Researcher: A lysine lies among hydrophobic side chains on the strands of our target, a translation initiation inhibitor. We begin with a 76-residue minibinder.

Target: MPEAVATSTPCLGPYSPAVKTGNLVFVSGQLGIKDGELADGVQAQTRLCLENLKGVLEAAGTTMKNVVKCQVYLKNMDDFAKVNEVYAEFFTESKPARICVEVARLPKDALVEIDAIAEQ

Starting binder: GRLVFETRAVRMTREELAAYLEENGFEVINDDPLPGAWAFKENPDGSVTVITVYKTKDDDPDMVSAIITTIRRVPN

In silico complex, binder last:
């Protein structure tokens, strides 16, 4: 049965920030928000996305090194290289599988959203 | 064992997605305005299939895109 994970990070909607099932942890899409405020620019948003992801993973009892897949949602694919510069700082040794897609809109008009699957 | 990922992106109507999720026994874990609706199921062989939904920039209001990933542990 899926199991909701409580975190210190507020949810933006009526959903759990992470769900555990079997040996996997599914982390809901993270935005580049700190203290209710969206960071300015795609690189600052990417950094906060990944910091927020790390916090959720830690609350779920796992770590960034156990991430096995990331899904990156971009408002504008022209930002791909800029996002990659920051993303690479977080995944130097473990390199999860990745999909990157361009989307019509993200919550709060964000430029980037990242969700992830990790092992426990 | 190591993890193997099978990933597909497909477009369908919202009605087709809802039917697919129901007919295939997916559990919806996020109640989400797009993007990022998460649904998953554990398959009989022990693999897990997860579905994330988003919209592309096309103007068709009834269509969504789904990323369907099956995660399987295989022997080394």
């Amino acid at each position: 049965m899926p199991e909701a994970v409580a975190t210190s990070t507020p949810c933006l909607g009526p959903y759990s920030p992470a769900v555990k099932t079997g040996n996997l942890v599914f982390v809901s899409g993270q935005l580049g928000i700190k203290d209710g405020e969206l960071a300015d620019g795609v690189q600052a948003q990417t950094r906060l996305c990944l910091e927020n992801l790390k916090g959720v993973l830690e609350a779920a009892g796992t770590t960034m090194k156990n991430v096995v897949k990331c899904q990156v949602y971009l408002k504008n694919m022209d930002d791909f290289a800029k996002v990659n510069e920051v993303y690479a700082e977080f995944f130097t040794e473990s390199k999860p599988a990745r999909i990157c897609v361009e989307v019509a809109r993200l919550p709060k008009d964000a430029l980037v959203e990242i969700d992830a699957i990790a092992e426990q | 064992g190591r993890l193997v990922f099978e990933t597909r992106a497909v477009r369908m109507t919202r009605e087709e997605l809802a039917a697919y999720l129901e007919e295939n026994g997916f559990e919806v874990i996020n109640d989400d305005p797009l993007p990022g609706a998460w649904a998953f199921k554990e398959n009989p062989d022990g693999s897990v299939t997860v579905i994330t939904v988003y919209k592309t920039k096309d103007d068709d209001p009834d269509m969504v895109s789904a990323i369907i990933t099956t995660i399987r542990r295989v022997p080394n």

Modeller: All structures and outcomes here are computed from modelled interfaces, with nothing measured. Substitutions are always in the binder, and the residues they touch belong to the target.

Researcher: What about F5→I + D31→Y + T52→E + K57→Y? On the strands, F5 touches V68 and that lysine, K69, while T52 hydrogen-bonds to Q71. In the loops, K57 meets A104 and D31 has no steady partner.

Modeller: This is computed to be unfavorable, so the start remains the working design. I5 keeps only V68, and neither tyrosine engages. E52 bonds to Q71 and Y73 but sits near target D115, which may repel it.

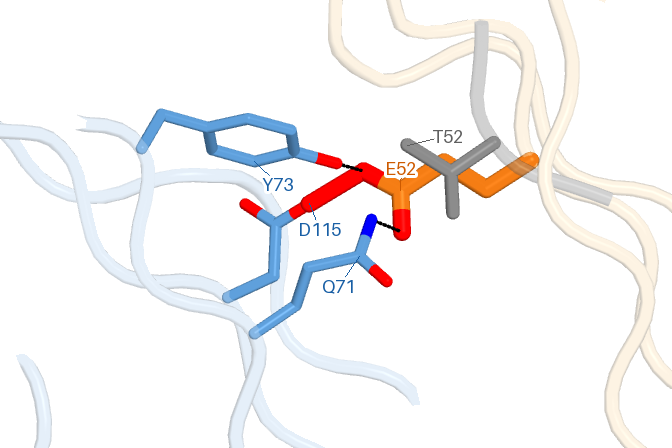
T52→E near target Q71, Y73 and D115, with the old side chain gray, the new orange and the target blue. Only one of the repeated predictions is pictured each time, with dashes for its possible hydrogen bonds; the description keeps to bonds found in a majority of the models.

Researcher: And P35→E + W38→Q + F40→Y + Y54→S? Loop residue P35 touches L106. On the strands, W38 meets F26 and D115, F40 meets P2 and T21, and Y54 covers Y73, V101 and V103.

Modeller: The modelled interface deteriorates sharply. No reliable placement emerges, so new contacts are unknown. Removing two large aromatics together may cost too much packing.

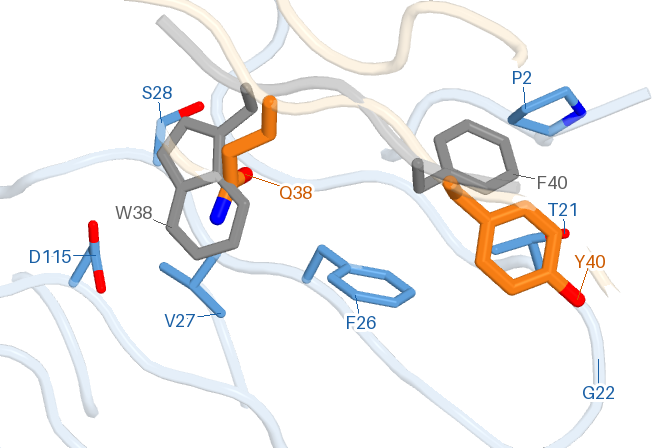
F40→Y + W38→Q near target P2, T21, F26 and D115.

Researcher: What of W38→Y + Y54→M + K55→F + T69→E? Besides those aromatics, this changes loop residue K55, whose backbone bonds to A104, and strand residue T69, which bonds to K69.

Modeller: It is expected to reduce affinity. F55 reaches R105 and E69 forms a salt bridge with K69, but Y38 disengages and M54 keeps only V101. Thinner packing and lost hydrogen bonds from binder positions 7, 52 and 55 probably outweigh the gains.

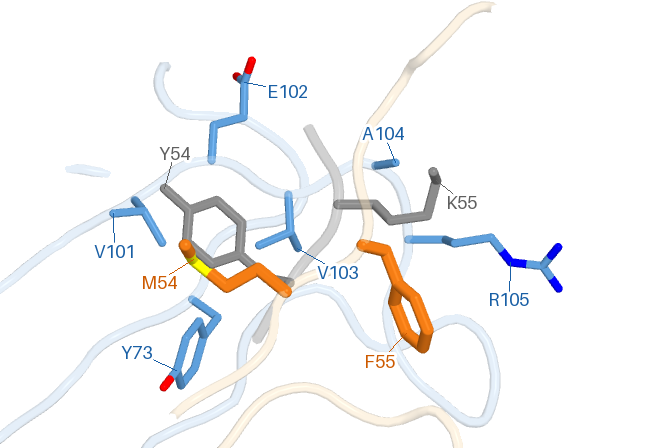
Y54→M + K55→F near target Y73, V101, A104 and R105.

Researcher: How about A9→R + D32→A + L34→E + K55→P? Strand residue A9 and loop residue D32 lack partners, L34 grazes R105, and K55 has that backbone bond.

Modeller: The modelled interface improves, and this becomes the working design. R9 lies against I99 and V101, A32 meets Y15, and E34 grazes P107. P55 keeps the bond while resting on A104 and R105, and binder D59 gains a salt bridge to R105. Proline may steady the loop, though no substitution is isolated.

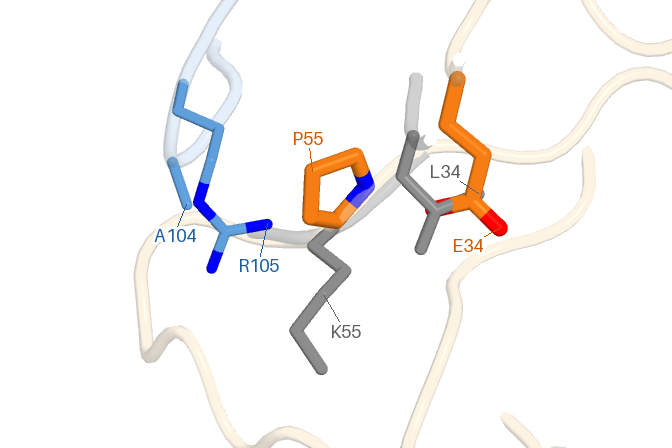
K55→P + L34→E near target A104 and R105.

Researcher: Then G36→Y + T52→V + Y54→F + I71→E? Loop residue G36 grazes E113, T52 bonds to Q71, Y54 covers its patch, and strand residue I71 touches L24 and I117.

Modeller: That is computed to be strongly unfavorable. Y36 bonds to the backbone of R105 and L106, and F54 keeps the patch. However, V52 loses the Q71 bond and E71 loses I117. Placing a charge against hydrophobic L24 is plausibly costly.

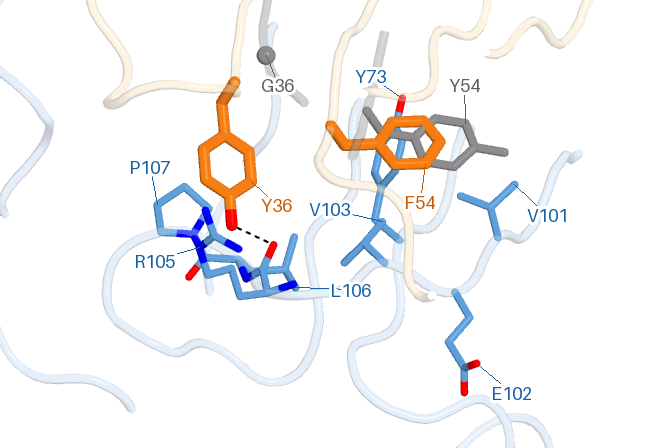
Y54→F + G36→Y near target Y73, V101, R105 and L106.

Researcher: And E34→W + V50→Y + T52→F + I67→Y? E34 grazes P107. On the strands, V50 touches F26, T52 bonds to Q71, and I67 meets Q71 and I99.

Modeller: Reduced affinity is expected. All four aromatics find contacts, with Y50 bonding to Q71, but binder T7 loses K69 and R9 loses I99 and V101. The extra bulk may displace the binder's first strand.

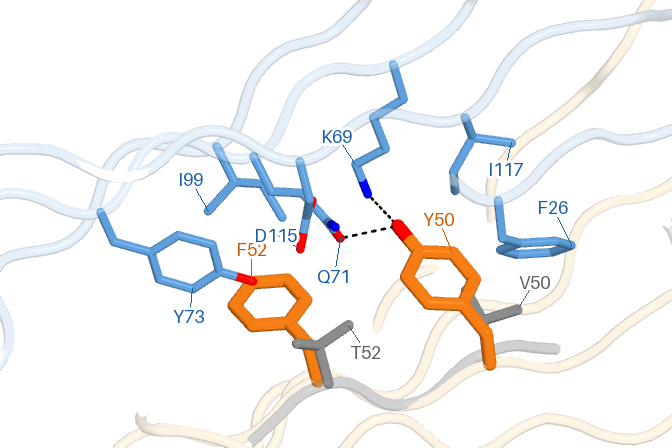
T52→F + V50→Y near target F26, Q71, Y73 and I117.

Researcher: What about E34→K + F40→N + Y54→L + D59→G? E34 borders P107, F40 now touches T21 and F26, Y54 covers its patch, and loop residue D59 pairs with R105.

Modeller: The modelled interface deteriorates greatly. K34 bonds to the G29 backbone and N40 to T21, but L54 keeps only Y73. The salt bridge and binder P55's backbone bond vanish, suggesting that this loop comes loose.

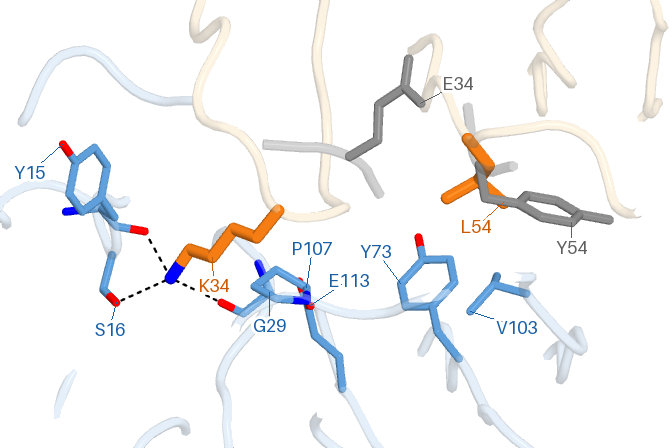
Y54→L + E34→K near target Y15, G29, Y73 and P107.

Researcher: How does L3→I + E34→W + V50→M + Y54→W fare? Strand residue L3 touches V68 and E119, while the others meet P107, F26 and the Y73 patch, respectively.

Modeller: It is computed to be unfavorable. Each keeps its partners and M50 adds I117, so these contacts don't explain it. Elsewhere, binder R9 loses I99, N30 loses S28 and F40 loses T21, perhaps reflecting a shifted fit.

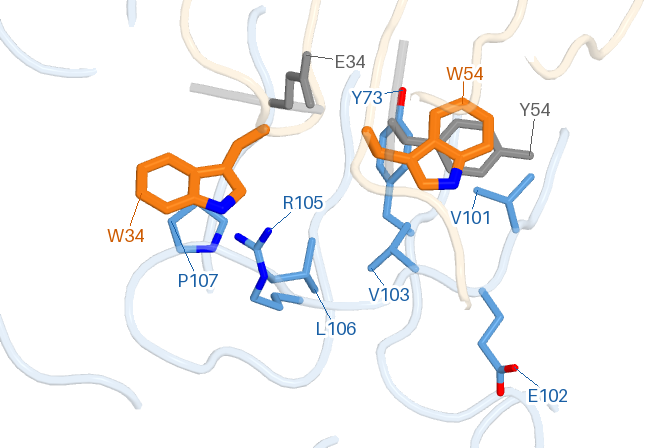
Y54→W + E34→W near target Y73, V101, V103 and P107.

Researcher: And A32→S + P35→V + Y54→A + P55→Y? A32 touches Y15, P35 now meets Y73, L106 and E113, Y54 covers its patch, and P55 rests on A104 and R105.

Modeller: These substitutions are expected to reduce affinity. S32 disengages, V35 and A54 only brush the target, and Y55 retains just the backbone bond. Lost packing is the likely cause.

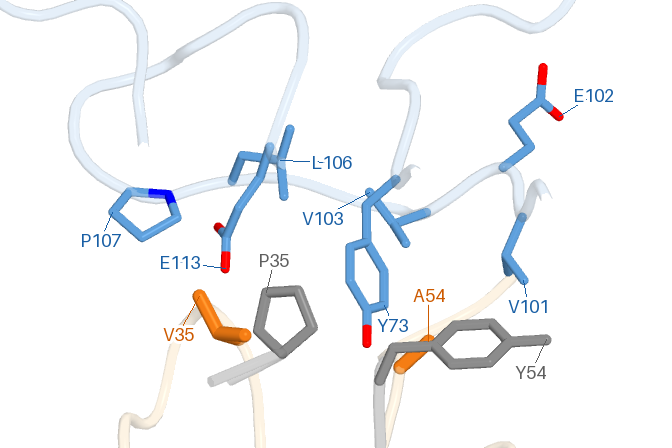
P35→V + Y54→A near target Y73, V101, V103 and L106.

Researcher: What of R2→E + W38→Q + Y54→L + K57→P? Strand residue R2 has no partner, W38 meets F26 and D115, Y54 covers its patch, and K57 now pairs with E102.

Modeller: A large reduction in affinity is expected. E2 stays free, Q38 makes only glancing contacts, L54 keeps just Y73, and P57 trades the salt bridge for contact with R105. The losses probably compound.

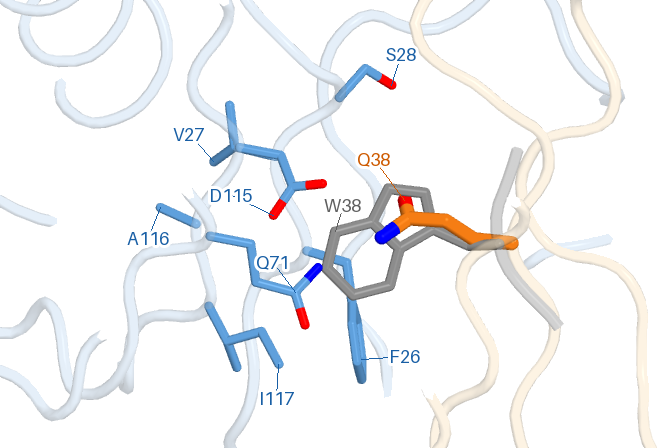
W38→Q near target F26, V27, S28 and D115.

Researcher: Then F5→D + R9→L + E27→L + P33→K? F5 touches V68 and K69, and R9 touches I99 and V101. In the loop, E27 meets P2 and P33 meets Y15.

Modeller: The modelled interface is about as good as before, so the working design stays. L9 keeps I99, L27 keeps P2 and K33 disengages. A new salt bridge from D5 to K69 may offset the lost packing.

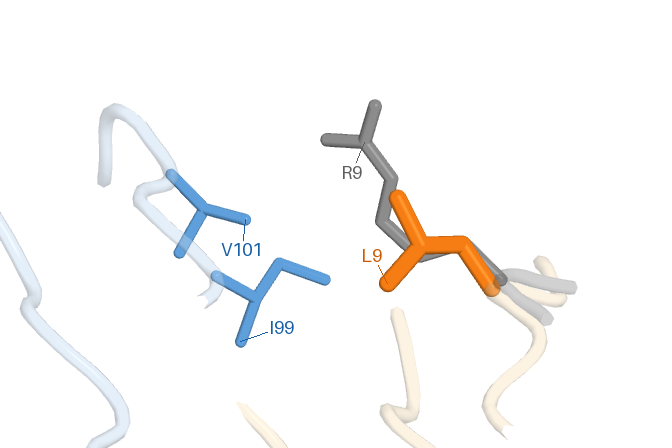
R9→L near target I99 and V101.

Researcher: How about F5→N + A32→L + D59→G + I67→S? F5 meets V68 and K69, A32 meets Y15, D59 pairs with R105, and I67 touches Q71 and I99.

Modeller: This is computed to be highly unfavorable. N5 and S67 hardly reach the target, while L32 and G59 have no steady contact. Several anchors seem to go at once, with little in return.

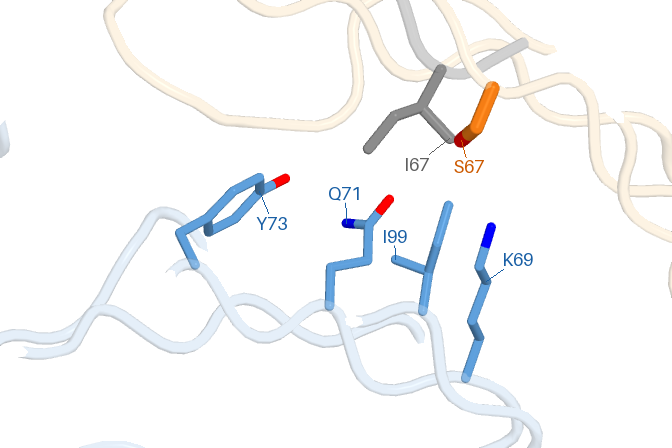
I67→S near target K69, Q71, Y73 and I99.

Researcher: And E27→F + Y54→I + T69→D + I71→L? E27 touches P2, Y54 covers its patch, T69 bonds to K69, and I71 meets L24 and I117.

Modeller: The modelled interface deteriorates. F27 keeps P2 and D69 forms a salt bridge with K69, but I54 loses V103 and L71 loses I117. Binder T7 and R9 also lose their partners, so the charge pair apparently cannot make up for a poorer fit.

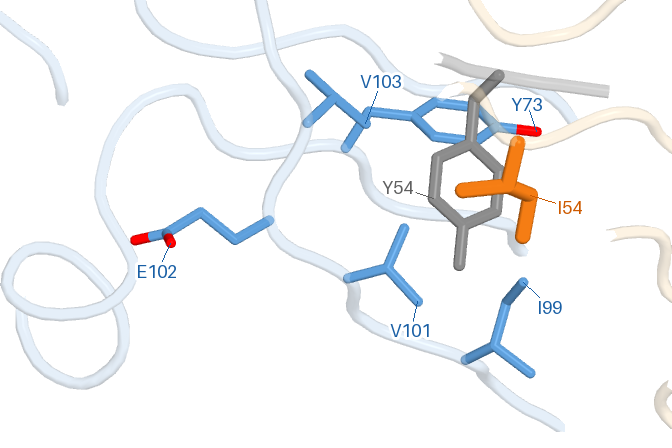
Y54→I near target Y73, V101 and V103.

Researcher: What about E27→D + P35→E + G36→M + W38→A? E27 touches P2, P35 meets Y73, L106 and E113, G36 grazes E113, and W38 meets F26 and D115.

Modeller: Predicted affinity is essentially unchanged, and the working design stays. D27 grazes P2, E35 meets P107 and A38 still touches F26. M36 takes over Y73 and E113, perhaps compensating for the missing proline and tryptophan.

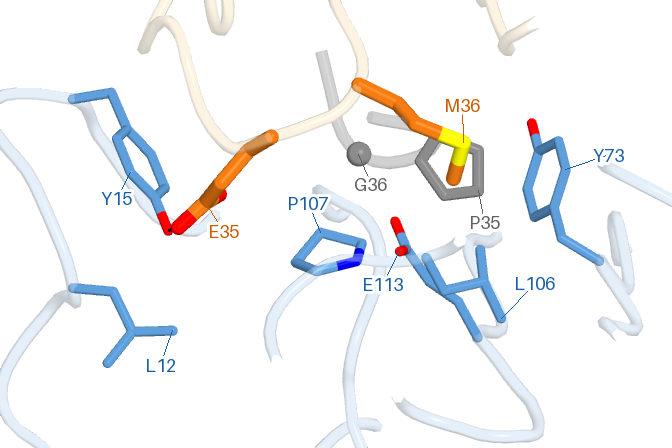
P35→E + G36→M near target Y73, P107 and E113, with the old binder laid onto the new pose.

Researcher: And E27→D + N30→A + V50→A + T56→D? E27 touches P2 and V50 touches F26. In the loops, N30 bonds to S28 and T56 grazes A104.

Modeller: This is expected to enhance affinity and becomes the working design. D27 and A30 have no steady contacts, while A50 and D56 keep the old ones. Binder G36 gains a backbone bond to G29, and W38 bonds to the V27 backbone and reaches Q71. Smaller side chains may let the binder settle closer.

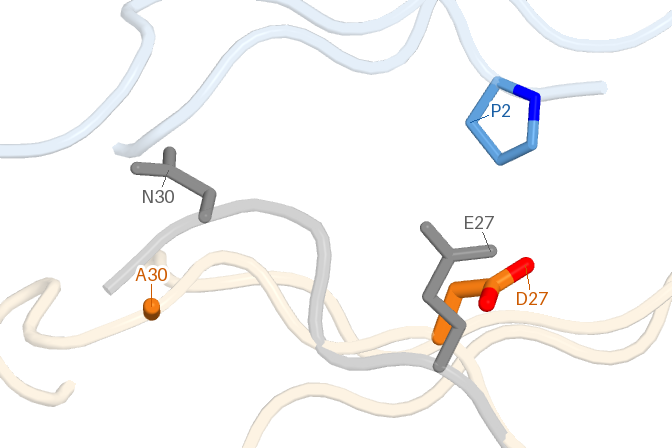
N30→A + E27→D with target P2, the old binder laid onto the new pose.

Researcher: What of I29→V + D31→P + K57→N + A66→V? Loop residue I29 touches V19, and K57 now meets E102 and V103. D31 and strand residue A66 lack partners.

Modeller: The modelled interface deteriorates severely. V29 keeps V19, N57 only grazes A104, and P31 and V66 stay free. Binder G36 loses its backbone bond and W38 loses Q71, possibly because proline reshapes the preceding loop.

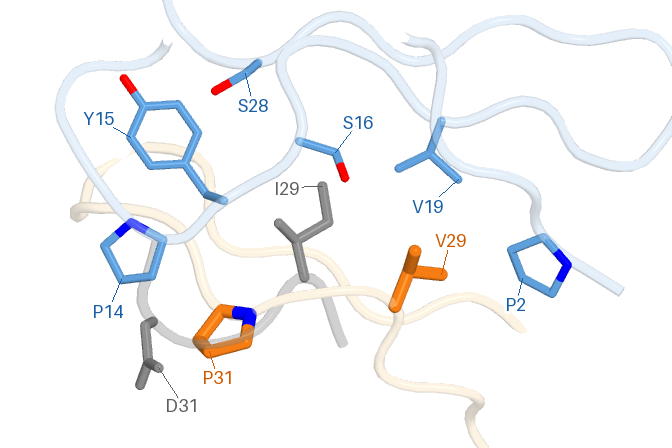
I29→V + D31→P near target Y15, V19 and S28.

Researcher: Which design is best overall?

Modeller: The one carrying A9→R + D32→A + L34→E + K55→P and E27→D + N30→A + V50→A + T56→D. It is computed to be far more favorable than the start, with a confidently predicted interface.

Final binder: GRLVFETRRVRMTREELAAYLEENGFDVIADAPEPGAWAFKENPDGSVTAITVYPDKDDDPDMVSAIITTIRRVPN

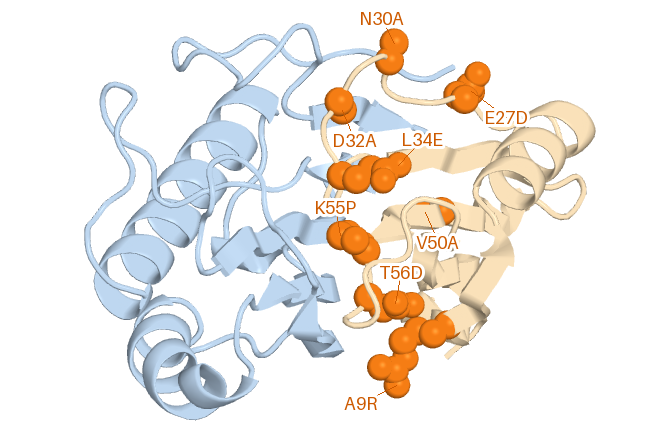
The final complex, with the target pale blue, the binder pale orange and the substituted side chains as orange spheres.

Researcher: What does this target want from a binder?

Modeller: The predictions favor a sheet with hydrophobic L3, F5, I67 and I71 around small polar T7, T52 and T69, which bond to target K69, Q71 and Y73. At the edges, binder R9 lies across I99 and V101, P55 holds A104, and D59 and R73 pair with target R105 and E119.

They also favor keeping binder Y54 over target Y73, V101 and V103. Every design replacing it fares worse, though always with other substitutions. Binder W38 fits against F26, yet one design loses it without net cost. Small residues at binder positions 30 and 50 may help backbone bonds form nearby.

The predictions argue against crowding the sheet with aromatics, placing acids near target D115 or L24, and stripping contacts from the binder's 55–59 loop.